Interviewer: The target is a DUF6673 family protein from Bacillota, possibly just one domain of it.

Its sequence is: MILKLNDTEIELDFDICEPDTLEKYEKSLDKVIEKTTFNEKDKLSTSEKVRIQCLAVFEFFDSVFGEGSKEDIFGEKVNLRDCLIAFNQVIEEAARQNKEIEELTNKYTPNRAQRRHKKNVGV

The starting minibinder, our first reference, is: MLKRFLKAGLQFLDSYPEYIEKKNKSLAEKLKNFIEEAEEILKKSGDEEEFREYIEEYFELIKEIEKEQ

Where do they meet?

Designer: On a mostly helical site. Binder helix 1 covers the target's hydrophobic Leu29, Ile33, Leu84 and Phe87, while helix 3 lies along target Arg81, Ile85, Asn88 and Ile91. All structures and binding outcomes here are predicted rather than measured.

Interviewer: What does asparagine in place of the binder's Gln11 do?

Designer: Predicted affinity is about the same. The shorter amide, on helix 1, keeps hydrogen bonds to target Thr37 and Gln53 and adds Thr36, but binder Tyr19 loses target Leu80.

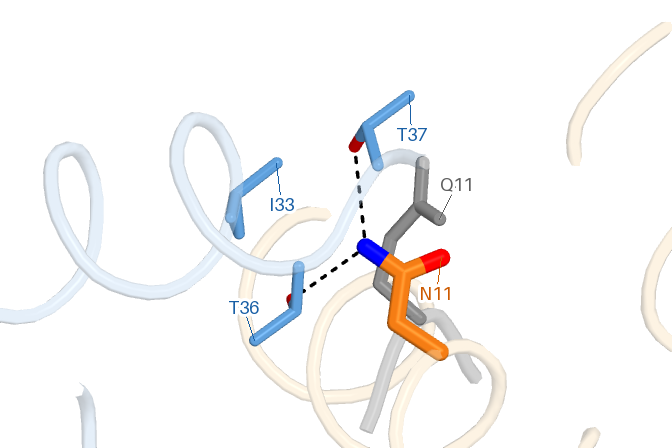
Asparagine (orange) in place of Gln11 (gray), with target Ile33, Thr36 and Thr37 (blue). These views use one predicted model apiece and draw its polar contacts as dashes; the text goes by what most predictions agree on, which may be fewer bonds.

Interviewer: Leucine in place of Ala8, with glutamate in place of Gln69?

Designer: Predicted affinity hardly moves. Leucine, on helix 1, additionally reaches target Val32 and Phe87, but binder Arg4 loses its salt bridge to target Glu26. The binder's end still rests against target Arg81.

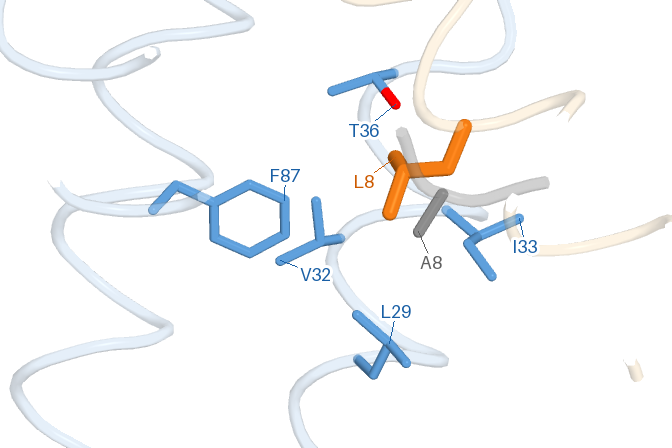
Leucine in place of Ala8, with target Leu29, Val32, Ile33 and Phe87.

Interviewer: Aspartate in place of Ser15, and alanine in place of Glu66?

Designer: Predicted affinity decreases, and this candidate cannot be placed reliably. In the reference, serine hydrogen-bonds to target Gln53 and glutamate touches target Ile85. Either burying a charge or losing packing could be responsible.

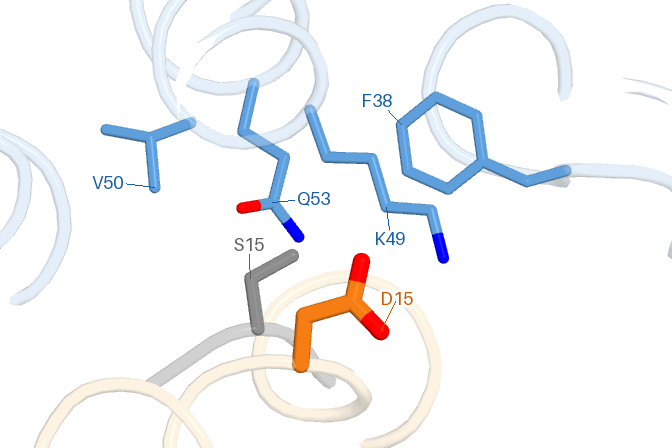
Aspartate in place of Ser15, with target Lys49, Val50 and Gln53.

Interviewer: Lysine in place of Arg4, alongside asparagine in place of Gln11?

Designer: There is little change in predicted affinity. Arginine forms salt bridges with target Glu26 and Asp30, whereas lysine keeps only Asp30. Asparagine adds hydrogen bonds to target Thr36 and the Ile33 backbone.

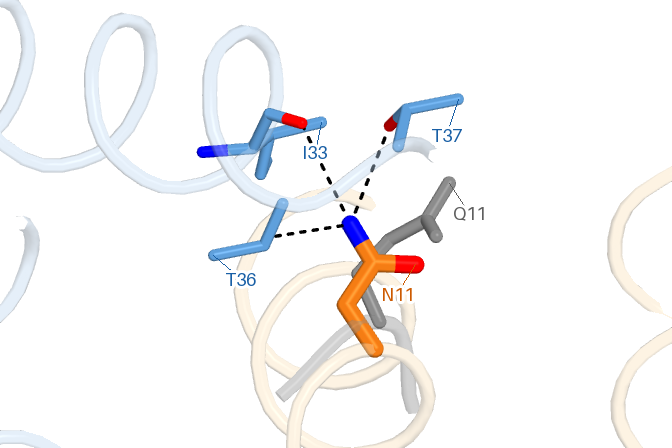
Asparagine in place of Gln11, with target Ile33, Thr36 and Thr37.

Interviewer: Serine in place of Ala8, plus glutamate in place of Tyr16?

Designer: Predicted affinity is lower, with no dependable pose. Alanine sits against target Leu29 and Ile33, and tyrosine against target Leu80 and Leu84. Polar replacements probably suit these greasy surfaces poorly, though neither edit is isolated.

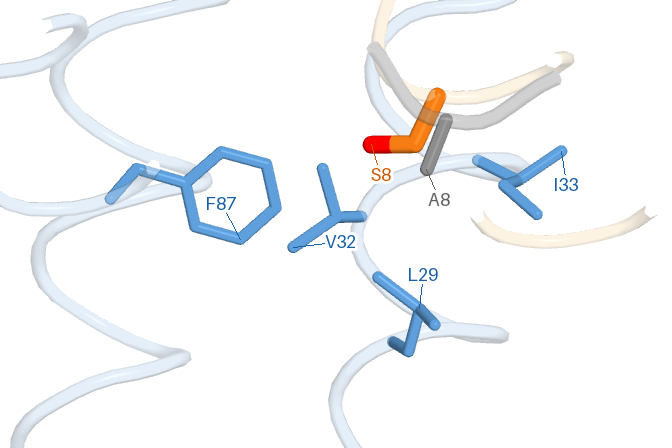
Serine in place of Ala8, with target Leu29, Val32, Ile33 and Phe87.

Interviewer: Histidine in place of Arg4, and lysine in place of Tyr58?

Designer: The pair lowers predicted affinity and leaves the placement uncertain. Mostly neutral histidine may forfeit arginine's salt bridges, or lysine may miss tyrosine's packing and hydrogen bond with target Asn88.

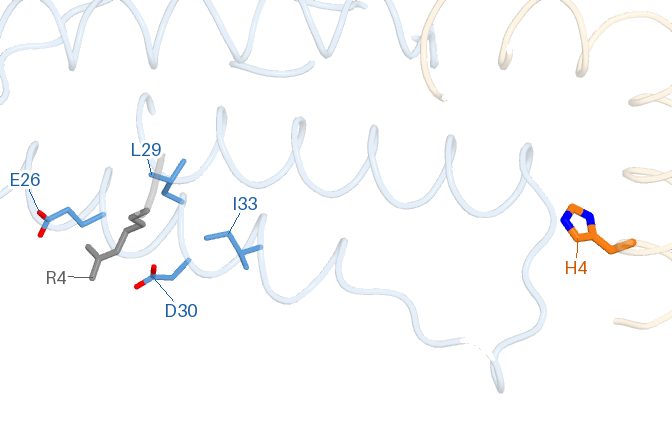
Histidine in place of Arg4, overlaid on the reference pose, with target Glu26 and Asp30.

Interviewer: What about lysine in place of Phe59?

Designer: Predicted affinity decreases. The ring, on helix 3, lies against target Asn88, Ile91 and Glu92. Lysine's contacts are unresolved, but a flexible, charged chain probably covers that patch less well.

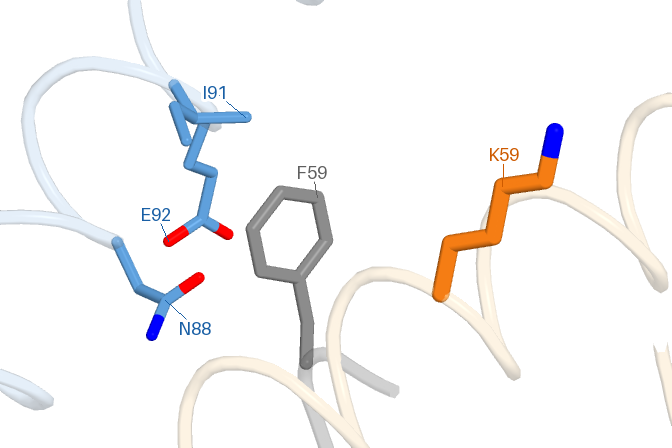
Lysine in place of Phe59, overlaid on the reference pose, with target Asn88, Ile91 and Glu92.

Interviewer: Methionine in place of Leu13, with tyrosine in place of Phe59?

Designer: This candidate has lower predicted affinity and no trustworthy pose. Both edits are conservative, and the original contacts, leucine on target Leu84 and phenylalanine around target Ile91, don't explain the drop.

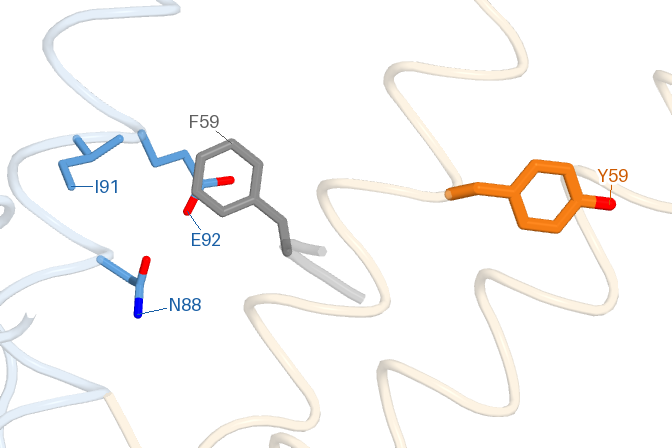
Tyrosine in place of Phe59, overlaid on the reference pose, with target Asn88, Ile91 and Glu92.

Interviewer: Lysine in place of Arg4, and glutamine in place of Phe59?

Designer: Predicted affinity is lower, and the binding geometry is unclear. Losing the ring beside target Ile91 seems the likelier cause, since Lys4 is tolerated in another pairing, but that is an inference.

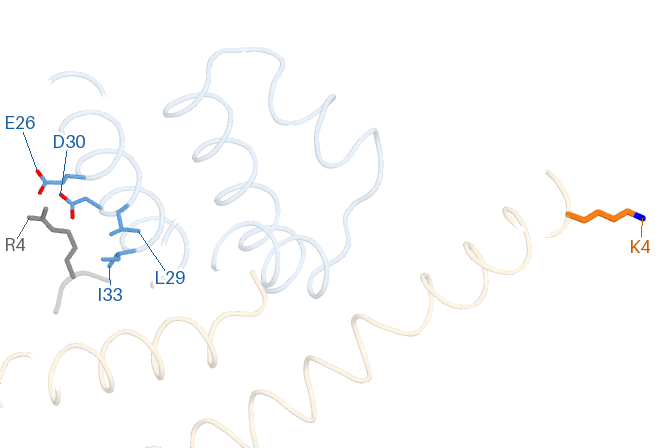
Lysine in place of Arg4, overlaid on the reference pose, with target Glu26 and Asp30.

Interviewer: And methionine in place of Leu13 alone?

Designer: Predicted affinity holds roughly steady, although methionine only grazes target Leu84. The earlier drop therefore seems to involve Tyr59, alone or combined with methionine. The starting design remains the reference.

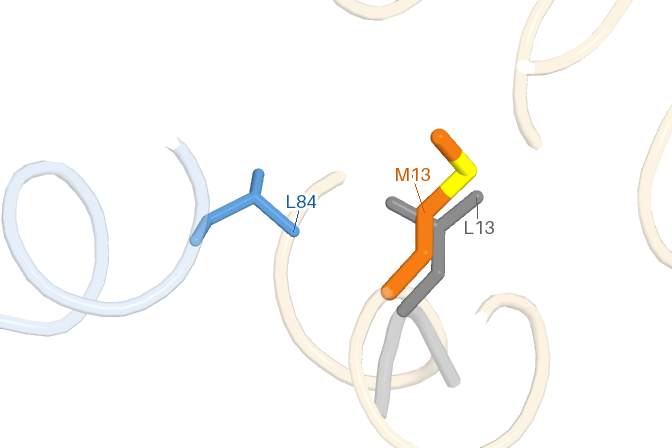
Methionine in place of Leu13, with target Leu84.

Interviewer: Isoleucine in place of Ala8, and leucine in place of Phe12?

Designer: Predicted affinity is much higher, and this becomes the reference. Isoleucine keeps target Leu29 and Ile33 and adds Phe87. Leucine keeps target Gln53, Val57 and Phe87, gives up Leu80, Cys83 and Leu84, and gains Val32. Binder Gln11 also gains hydrogen bonds to target Thr36 and the Ile33 backbone. Shifting bulk between neighbouring turns may seat helix 1 better, but neither edit can take sole credit.

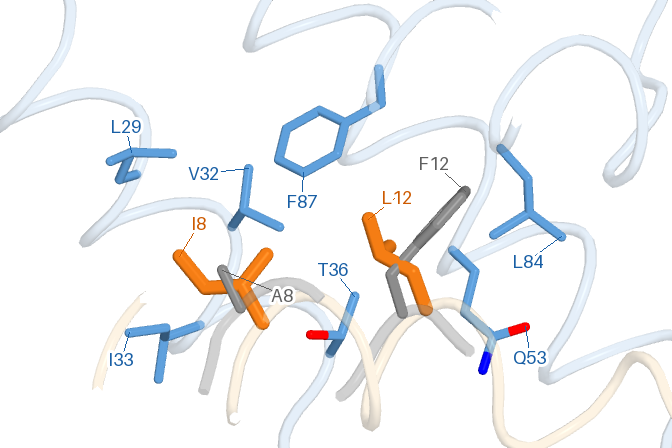
Isoleucine in place of Ala8 and leucine in place of Phe12, with target Leu29, Val32, Ile33, Gln53 and Phe87.

Interviewer: Arginine in place of Tyr16, with leucine in place of Ile62?

Designer: Predicted affinity decreases sharply, and no convincing arrangement emerges. Tyrosine covers target Leu80, Arg81 and Leu84, while isoleucine meets target Leu84, Ile85 and Asn88. A positive charge near target Arg81, or altered branching on helix 3, could upset that packing.

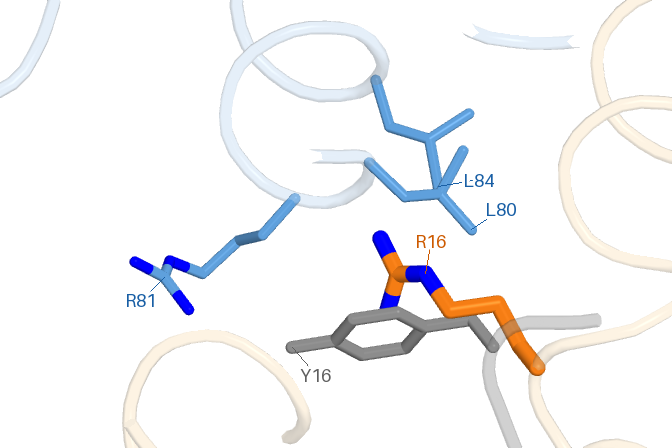
Arginine in place of Tyr16, with target Leu80, Arg81 and Leu84.

Interviewer: Isoleucine in place of Phe5, and valine in place of Glu66?

Designer: Predicted affinity stays about level. Position 5, on helix 1, trades target Tyr25 and Leu29 for Ile91. Valine preserves the backbone hydrogen bond with target Arg81 and contact with Ile85, suggesting glutamate's charge is dispensable.

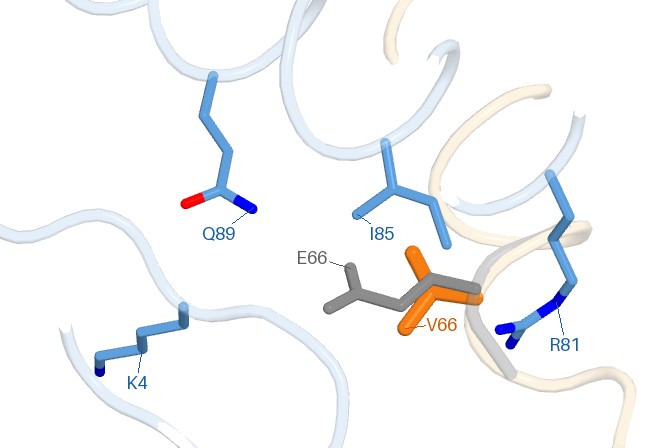
Valine in place of Glu66, with target Arg81 and Ile85.

Interviewer: Glutamine in place of Arg4?

Designer: It leaves predicted affinity essentially unchanged. A hydrogen bond replaces the salt bridge to target Asp30, and glutamine touches target Leu29 and Ile33, so a neutral partner apparently suffices.

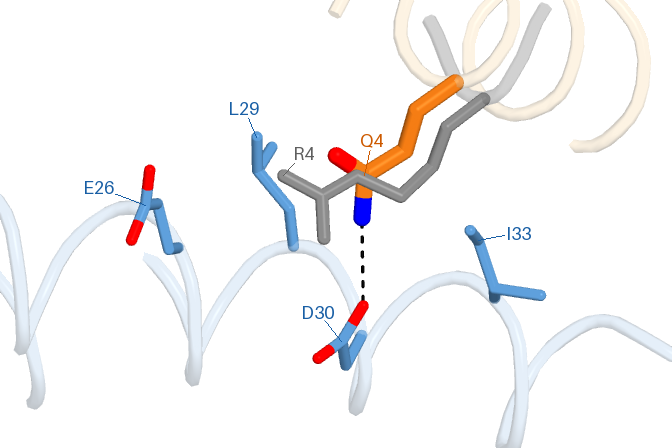
Glutamine in place of Arg4, with target Leu29, Asp30 and Ile33.

Interviewer: Leucine in place of Phe5?

Designer: Predicted affinity increases, and the edit joins the reference. Leucine gives up target Tyr25 but spans Leu29 and Ile91. Phenylalanine and isoleucine each reach only one of those two in this background, so bridging them may matter.

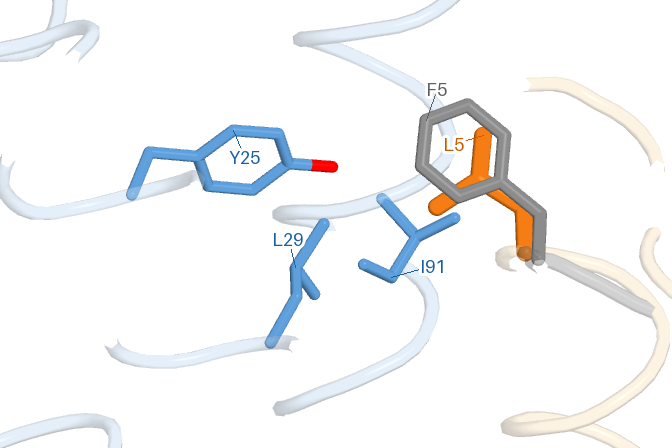
Leucine in place of Phe5, with target Tyr25, Leu29 and Ile91.

Interviewer: Tyrosine in place of Phe59, on this reference?

Designer: Here predicted affinity is higher, so the edit is kept. The ring stays against target Ile91 and Glu92 but loses Asn88, and binder Glu60 comes near the like-charged target Glu92. Those contacts don't explain the gain. Given the earlier decrease alongside Met13, tyrosine's effect seems to depend on the surrounding sequence.

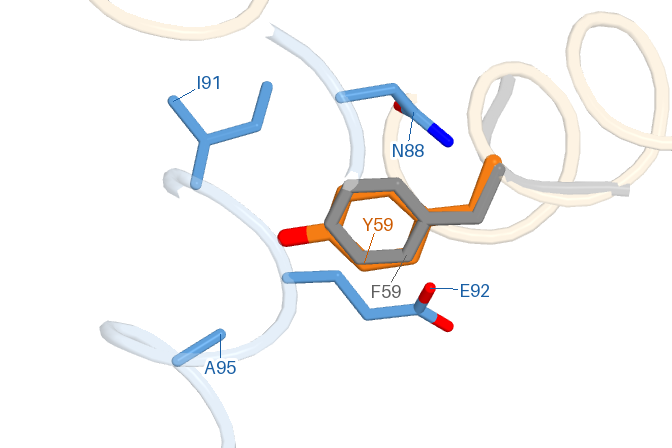
Tyrosine in place of Phe59, with target Asn88, Ile91 and Glu92.

Interviewer: Lysine in place of Arg4, with threonine in place of Ser15?

Designer: Together they increase predicted affinity, giving a new reference. Where serine only brushes the surface, threonine nestles against target Lys49, Val50 and Gln53 and hydrogen-bonds to Gln53. Lysine keeps target Asp30 and Ile33 but loses Glu26 and Leu29. Threonine's extra methyl plausibly helps, though its effect isn't isolated.

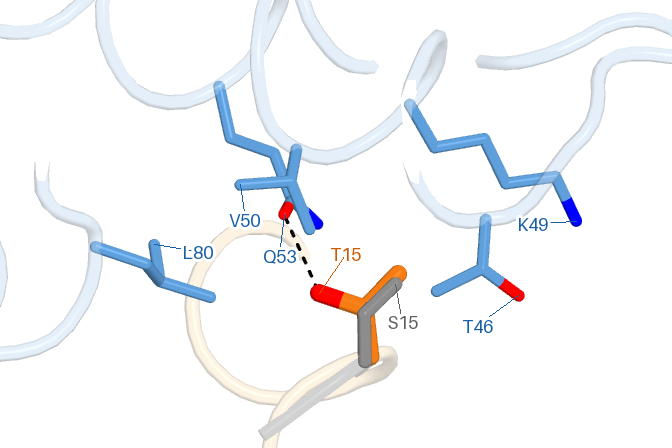
Threonine in place of Ser15, with target Lys49, Val50 and Gln53.

Interviewer: Which design is best overall?

Designer: That candidate, carrying Lys4, Leu5, Ile8, Leu12, Thr15 and Tyr59. Its predicted affinity is far higher than the starting design's, and its interface is confidently modelled.

Its sequence is: MLKKLLKIGLQLLDTYPEYIEKKNKSLAEKLKNFIEEAEEILKKSGDEEEFREYIEEYYELIKEIEKEQ

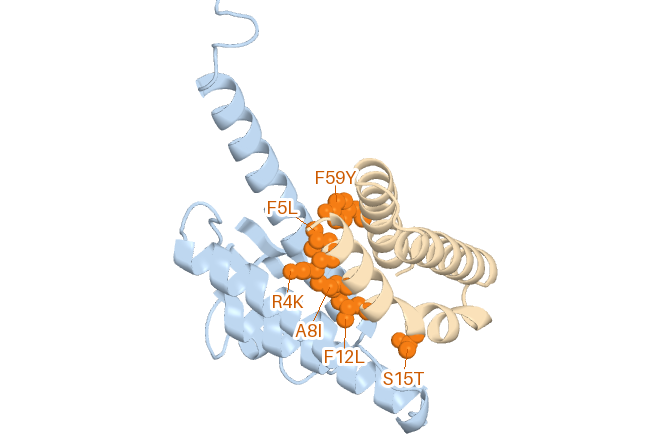
The final complex, target pale blue and binder pale orange, with changed side chains as orange spheres.

Interviewer: So what does this target want from a binder?

Designer: The predictions favor aliphatic side chains along helix 1: Leu5 bridging target Leu29 and Ile91, and Ile8 with Leu12 against target Val32 and Phe87. Polar partners surround them: lysine, arginine or glutamine at position 4 for target Asp30, an amide at 11 for target Thr36 and Thr37, and threonine at 15 for target Gln53.

They also favor keeping binder Tyr16 and Ile62 against target Leu84, and an aromatic ring at 59 over target Ile91, with tyrosine preferred in the final background. The clearest thing to avoid is trading that ring for a flexible charged or polar chain. New charges at binder positions 15, 16 and 58 also look unfavorable, though that evidence comes only from paired edits.